# A nanobody against a Moorena mRNA interferase

The target is an mRNA interferase from Moorena: MVAIPKQFEVYLVCLDPTIGFEIKKTRPCVIISPNEMNKYIKTVIIAPMTTAKRNYPTRVNLTFKGKEAQVVLDQIRTIDKSRLINKLGKLPEEIGNQVVDTLVEMFSRD

The starting nanobody, numbered sequentially rather than by an antibody scheme: QVQLQESGGGLVQAGGSLRLSCAASGRTSNVILMGWFRQAPGKEREFVAAIFTGSGRTKYVDSVKGRFTISRDNSKNTVYLEMNSLKPEDTAVYYCGAMEITFEEIDVEKDYDYWGQGTQVTVSS

The two are predicted to dock like this:
Amino acid sequence: MVAIPKQFEVYLVCLDPTIGFEIKKTRPCVIISPNEMNKYIKTVIIAPMTTAKRNYPTRVNLTFKGKEAQVVLDQIRTIDKSRLINKLGKLPEEIGNQVVDTLVEMFSRD
Amino acid sequence: QVQLQESGGGLVQAGGSLRLSCAASGRTSNVILMGWFRQAPGKEREFVAAIFTGSGRTKYVDSVKGRFTISRDNSKNTVYLEMNSLKPEDTAVYYCGAMEITFEEIDVEKDYDYWGQGTQVTVSS
């Protein structure tokens, strides 16, 4: 029984090459896919989080759980929901708004 | 600033059972993973088992699967290792480890931030 992941929730995500038997490598990621997709489809779209301090326009800075981090929107990917291990929390509303604004800008016509 | 205290070690005959406990104190709210490791004389410390604090998902090294069970009491910030069907090769100092949230890729068998002092488990043949 797995709770439905919601947009802007942060999860610890299994990054191992093969879905399955053993969890070895993990990283925090934010759910960026909309709740309608998350409700009905077996996959979600995520962006990883990092402590790297590069100031790229495709990254959103935040404090999460008392630690400085970036949401890395240039590295979004689709994953199977079975890769979601722990819910760690949710982005503040203003950060979620920045994520959406950045994504829209990224994919705007040149 | 997490402190870990192991207990429950001792001497036991082969085929016997022990239950190890690890009590966590301090700023435990950001701990995402707790685990057990062991170090036998002359060997490197090795991963035994881990439990994710949110989901309760577990991982075990192959040599203990079916014999050891890791569990957690959320209300007491305590992790247990139930060890059954003990063998002489399980003899080691057992250490509890805890990992805080980090925004780097982590290895669940290696990247622990805090360690206890260890508890001796001796399995006689």
């Amino acid at each position: 029984m797995v709770a439905i992941p919601k947009q802007f929730e942060v999860y610890l995500v299994c990054l191992d090459p093969t879905i399955g038997f053993e969890i070895k490598k993990t990283r925090p990621c934010v759910i960026i896919s909309p709740n309608e997709m998350n409700k009905y489809i077996k996959t979600v779209i995520i962006a990883p989080m990092t402590t790297a301090k590069r100031n790229y326009p495709t990254r959103v800075n935040l404090t999460f759980k008392g630690k400085e981090a970036q949401v890395v929107l240039d590295q979004i990917r689709t994953i199977d929901k079975s890769r979601l291990i722990n819910k760690l929390g949710k982005l503040p509303e203003e950060i979620g708004n920045q994520v959406v604004d950045t994504l829209v800008e990224m994919f705007s016509r040149d | 600033q997490v402190q870990l205290q192991e207990s429950g070690g001792g001497l036991v005959q082969a085929g016997g059972s022990l239950r190890l406990s690890c009590a966590a104190s301090g700023r435990t709210s950001n701990v995402i993973l707790m685990g057990w490791f062991r170090q036998a004389p002359g060997k490197e410390r090795e991963f035994v088992a881990a439990i994710f604090t949110g989901s309760g998902r577990t991982k075990y090294v192959d040599s203990v699967k079916g014999r050891f069970t890791i569990s957690r009491d959320n209300s007491k910030n305590t992790v247990y290792l139930e060890m059954n069907s003990l063998k002489p090769e399980d003899t080691a100092v057992y250490y509890c480890g805890a990992m805080e949230i980090t925004f780097e890729e982590i290895d669940v068998e290696k990247d622990y931030d805090y360690w206890g002092q260890g508890t001796q488990v001796t399995v006689s043949s």

Every structure and binding outcome here is a computer prediction, not a measurement.

## CDR3 and the target's P28, F64 and A69

The starting design is our first template, the best design so far, against which a mutant is judged. G54->S + F103->A comes out far behind it in the prediction. G54 only grazes the target's N86, but F103 lies against the target's P28, M49, T50, F64, K67 and A69. The mutant has no reliable pose. Alanine probably leaves that pocket empty, though we cannot separate the two substitutions.

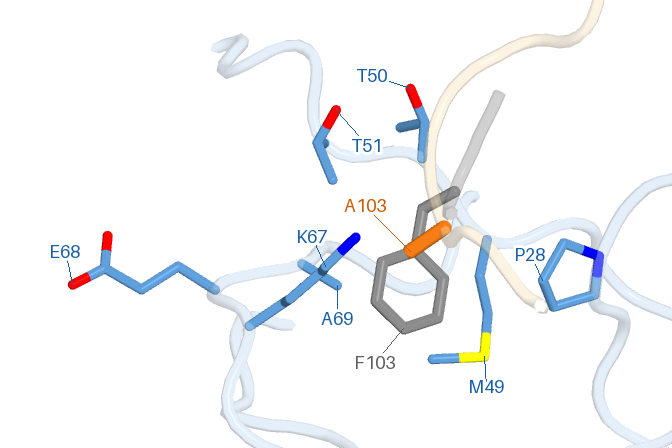
F103->A beside target P28, M49, T50 and A69, with the old side chain gray, the new one orange and target residues blue. Throughout, dashed lines are the polar contacts of just the one model drawn; the text counts only contacts that most of the models share.

I101->L, also in CDR3, comes out ahead in the prediction. Isoleucine touches the target's F64, K65, K67 and L88, while leucine keeps only F64 and K65. Some hydrogen bonds disappear, as does the salt bridge from binder E100 to target K67, so the contacts do not explain the gain. L101 enters the template.

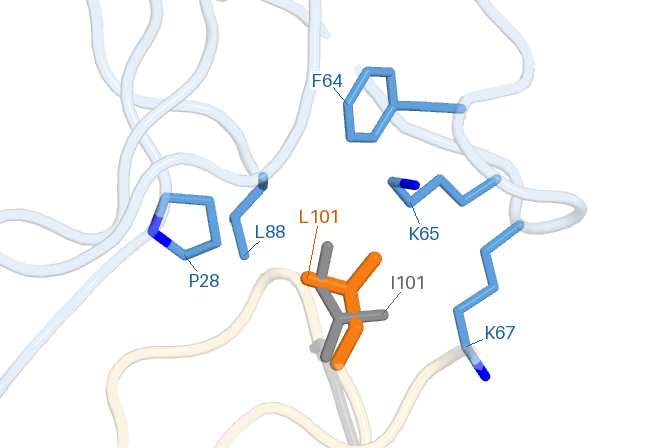
I101->L near target F64, K65, K67 and L88.

With F103->L, the prediction falls behind. Leucine retains the target's P28, K67 and A69 and adds T51, but gives up M49, T50 and F64. The smaller side chain seems to fill the pocket less completely in this setting.

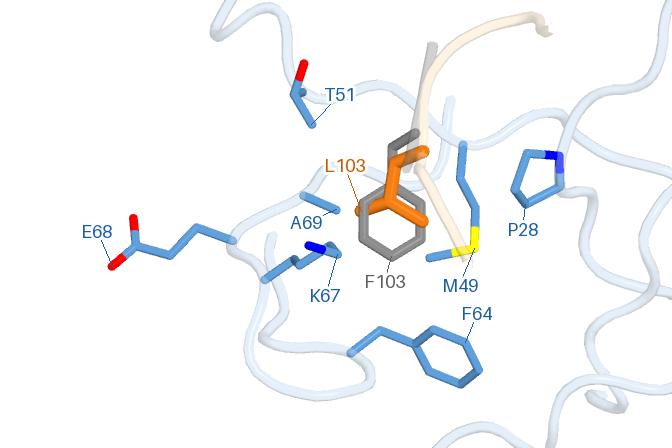
F103->L with target P28, M49, F64 and A69.

## CDR2, CDR3 and the target's I23 and I85

R57->Y + D107->W lands far behind the template. In CDR2, R57 rests on the target's I23 and I85 and hydrogen-bonds to the backbone of S82. In CDR3, D107 sits against the target's K25. Both charged residues become bulky aromatics, and no dependable pose emerges to show which is responsible.

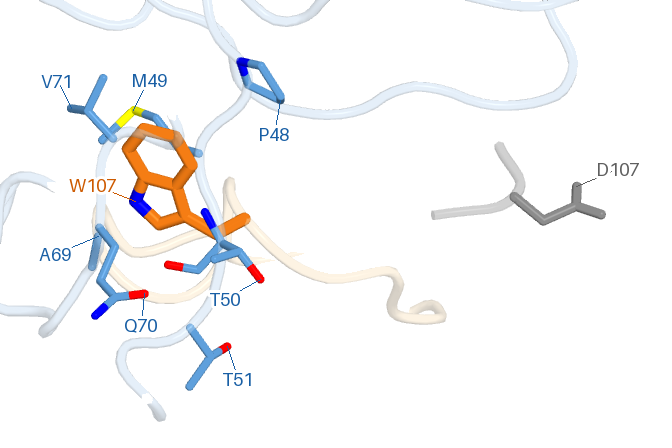
D107->W, with the mutant laid onto the earlier design's pose, near target M49, T50, T51 and Q70.

F52->E + R57->S + I106->L comes out far behind in the prediction, without a settled pose. F52, in CDR2, covers the target's L12, I23, T26, I85 and N86, a largely hydrophobic patch where a charge would plausibly be costly. But serine also lacks the reach of R57, and I106, which pairs with the backbone of target T26, changes too.

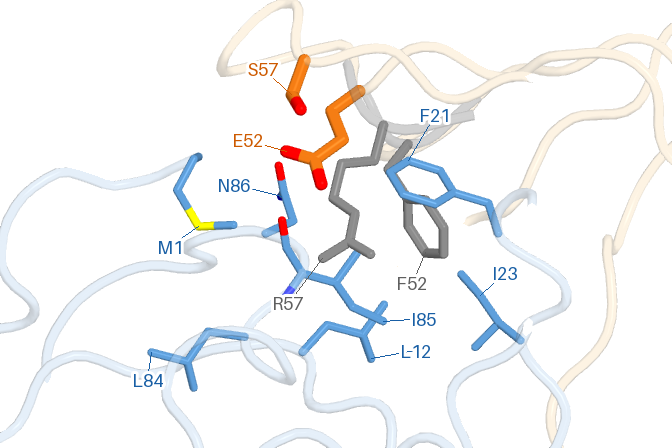
F52->E and R57->S near target L12, I23, I85 and N86.

Adding a hydroxyl with F103->Y puts the mutant behind. Tyrosine keeps all of phenylalanine's packing and hydrogen-bonds to the backbone of target F64, while binder L101 loses touch with that same residue. Perhaps the hydroxyl unsettles its neighbour; an extra hydrogen bond is evidently no guarantee.

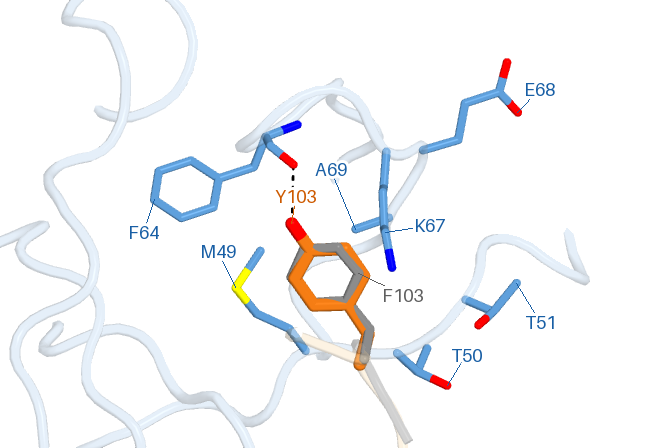
F103->Y among target M49, T50, F64 and A69.

The prediction for F52->M + S55->K + I106->L is far behind the template. S55 bonds to the backbone of target I85 and to N86, a close approach that may leave little room for lysine. The flat ring at 52 also becomes a flexible chain, and 106 changes shape. With no trustworthy pose, the cause stays open.

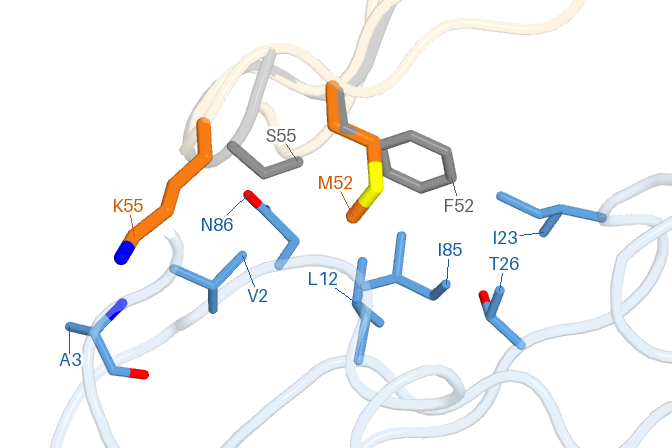
F52->M and S55->K, with the mutant laid onto the earlier design's pose, near target L12, I23, I85 and N86.

## Around the target's P28 and T51

T102->M comes out behind in the prediction. Both side chains at this CDR3 position merely brush the target's P28. Elsewhere, binder G54 loses its backbone bond to target N86 and F103 gains one to target T51, which leaves no clear explanation.

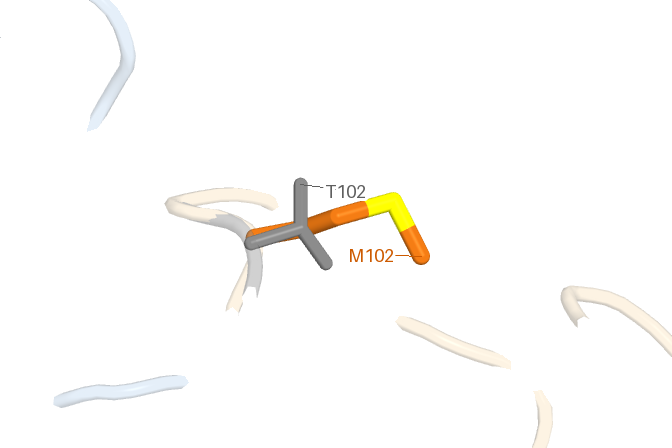
T102->M, with no target residue close enough to be drawn.

R57->L + F103->L also trails the template. L57 keeps the target's I85 but loses I23 and the bond to S82, and L103 again misses the target's M49, T50 and F64. Since F103->L falls behind alone, we learn little about 57.

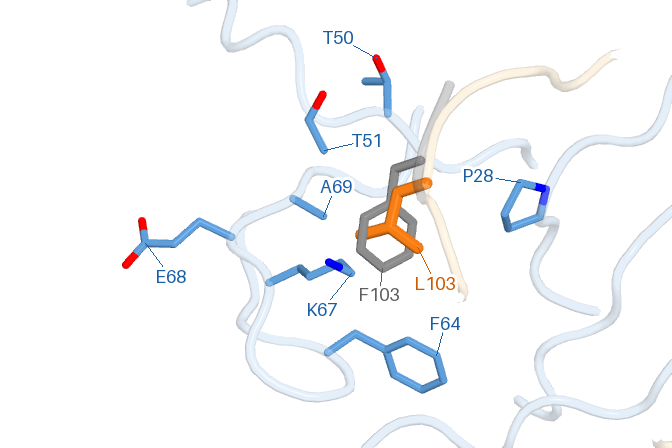
F103->L beside target P28, T51, K67 and A69.

## The target strand around N86

I32->V + G54->N comes out ahead in the prediction. In CDR1, valine keeps isoleucine's contact with target L12 and adds L88. In CDR2, asparagine preserves glycine's backbone bond to target N86 and adds a hydrogen bond to the backbone of K87, while binder S55 engages N86 more fully. A snugger fit along this strand is a reasonable reading, though neither substitution is tested alone. Both join the template.

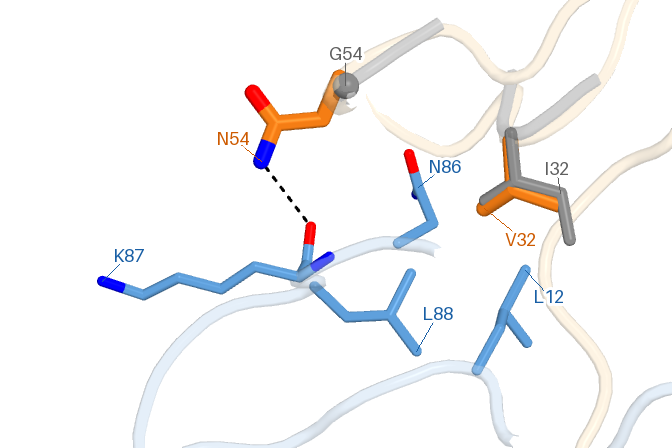
I32->V and G54->N beside target L12, N86, K87 and L88.

## The CDR3 pocket and the surface around the target's T26

For F103->R + E104->Y, the prediction drops far behind. The template has F103 in its pocket and E104 hydrogen-bonded to target T51, whereas the mutant finds no convincing pose. Arginine would bring positive charge into a partly nonpolar site next to target K67, but the loss of glutamate may matter too.

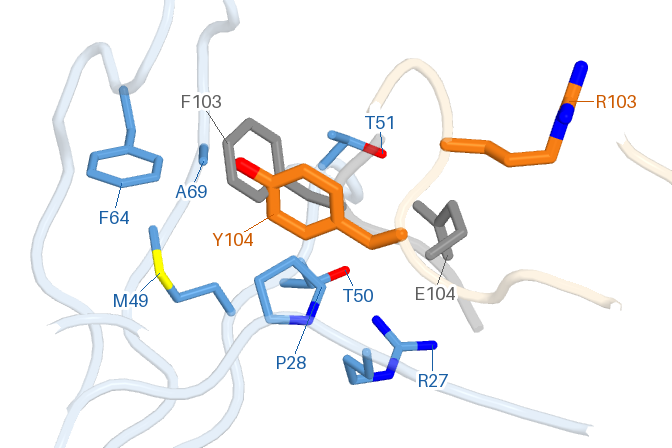
F103->R and E104->Y near target P28, M49, T51 and F64.

N54->V + F103->H + I106->S comes out about level, and the template stays. V54 trades the bond to target K87 for packing on N86. H103 loses the target's P28 and F64 but gains a backbone bond to T50. S106 stops packing on target T26 yet keeps the backbone pairing, which needs no particular side chain. Gains and losses may be cancelling.

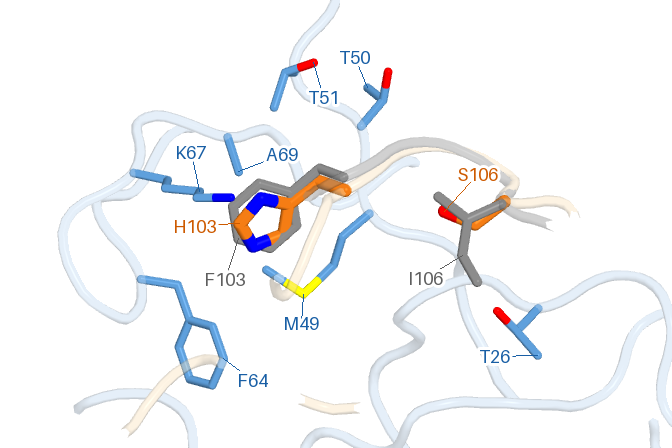
F103->H and I106->S with target T26, M49, T50 and A69.

F52->V + I106->V finishes far behind in the prediction. V106 retains both kinds of contact with target T26. V52, however, reaches only the target's I85 and N86, abandoning L12, I23 and T26, and binder V32 loses its packing. Position 52 is the likelier cause.

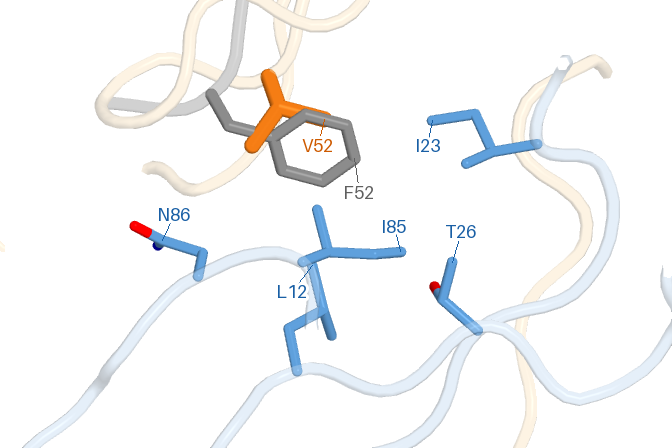
F52->V facing target L12, I23, T26, I85 and N86.

On the current template, F103->L alone comes out behind. Leucine holds the target's T50, T51, K67 and A69 but lets go of P28, M49 and F64, again suggesting a less well filled pocket.

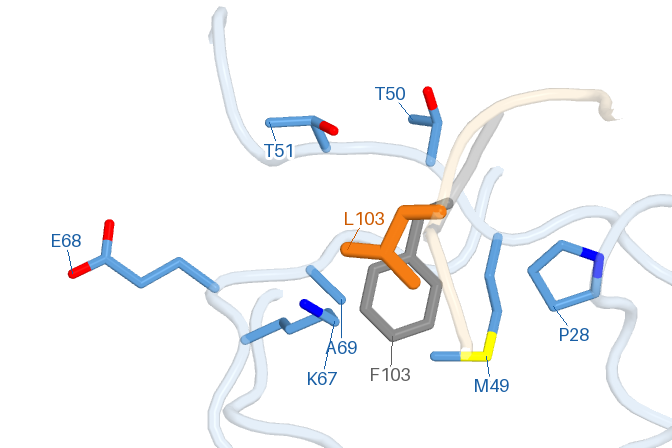
F103->L near target T50, T51, K67 and A69.

F52->N leaves the mutant far behind in the prediction. Asparagine hydrogen-bonds to target N86, but all the ring's packing vanishes. Binder V32 also comes off the target's L12 and L88, and N54 loses its backbone bond to N86. This single substitution suggests that the ring both covers the hydrophobic patch and positions its neighbours.

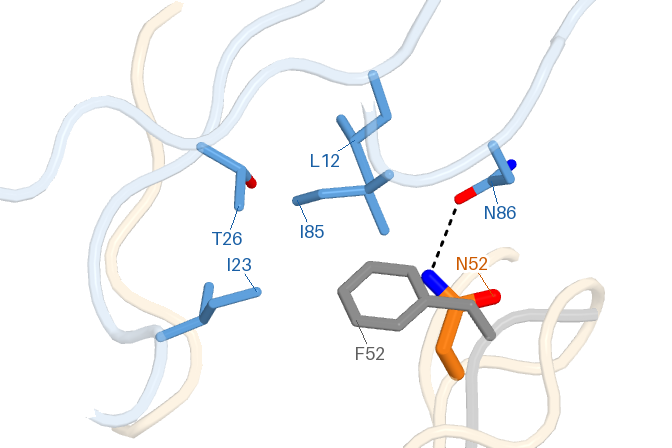
F52->N facing target L12, I23, I85 and N86.

## Along CDR3

T102->H comes out roughly even and is not kept. Like threonine, histidine hardly reaches the target's P28. Binder L101 picks up P28 while F103 loses target T51, apparently a fair exchange.

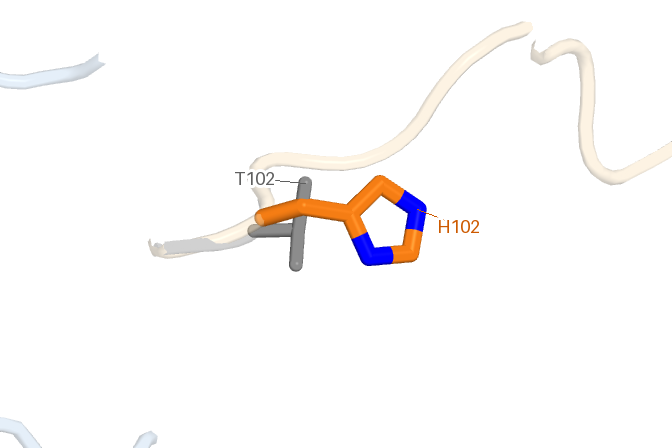
T102->H, with no target residue near enough to appear.

The prediction places L101->I + F103->L + V108->F far behind. I101 keeps leucine's partners, and L103 sheds the target's P28, M49 and F64. F108 still packs on the target's I23 and K24 but loses valine's backbone pairing with K24, and binder F52 and K59 lose their packing and hydrogen bond, respectively, to I23. The larger ring may crowd this loop, although the other two residues have each already fared worse than those they replace.

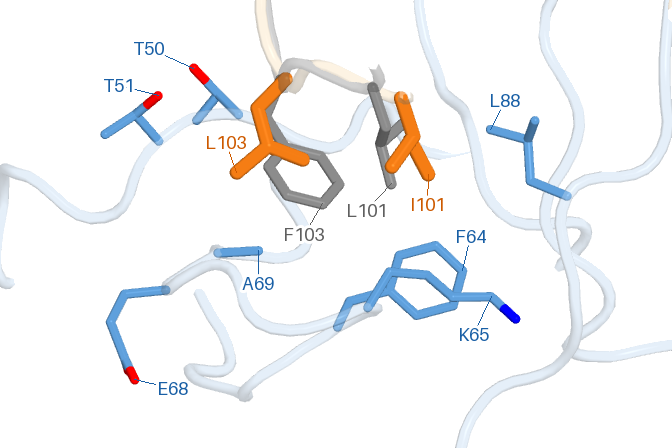
F103->L and L101->I with target T50, T51, F64 and L88.

M99->I + T102->H + F103->L comes out ahead in the prediction and becomes the template. Position 99 has no lasting target contact before or after, and H102 still only skims the target's P28. L103 loses P28 and F64, but here keeps the target's M49, T50, T51, K67 and A69. Binder E105 gains packing on target R27, and I106 loses its packing on T26.

Alone, T102->H makes no difference and F103->L falls behind. So I99, perhaps together with H102, may shape the loop to seat leucine better, but no mutant isolates that effect.

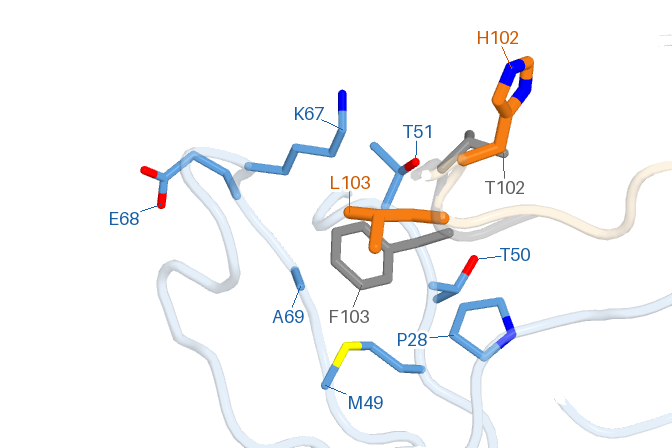
F103->L and T102->H with target M49, T50, T51 and A69.

## The whole interface

This last mutant is the best overall, far ahead of the start in predicted binding, with a confidently modelled interface. It carries I32->V + G54->N + M99->I + I101->L + T102->H + F103->L.

Its sequence is: QVQLQESGGGLVQAGGSLRLSCAASGRTSNVVLMGWFRQAPGKEREFVAAIFTNSGRTKYVDSVKGRFTISRDNSKNTVYLEMNSLKPEDTAVYYCGAIELHLEEIDVEKDYDYWGQGTQVTVSS

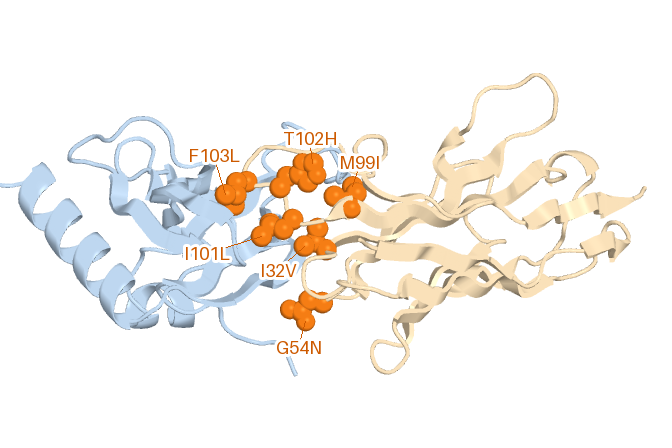
The final complex, with the target pale blue, the binder pale orange and side chains that differ from the start as orange spheres.

What does this target want? The predictions favor phenylalanine at binder position 52, over the target's L12, I23 and I85. Every mutant replacing it falls far behind. Around it, they favor V32 together with N54, with small, polar S55 retained along the target's I85 to K87.

In CDR3, they favor leucine over isoleucine at 101, against the target's F64 and K65, and a sizeable uncharged side chain at 103, near the target's M49 and A69. Phenylalanine beats tyrosine and leucine in single substitutions, and leucine comes out ahead only alongside I99 and H102. The best design also keeps binder E104 bonded to target T51, and the backbones of I106 and V108 paired with target T26 and K24.

The predictions argue against small or polar residues at 52 and methionine at 102. More tentatively, since these appear only in combinations, they disfavor alanine or arginine at 103 and added bulk at 55, 107 or 108.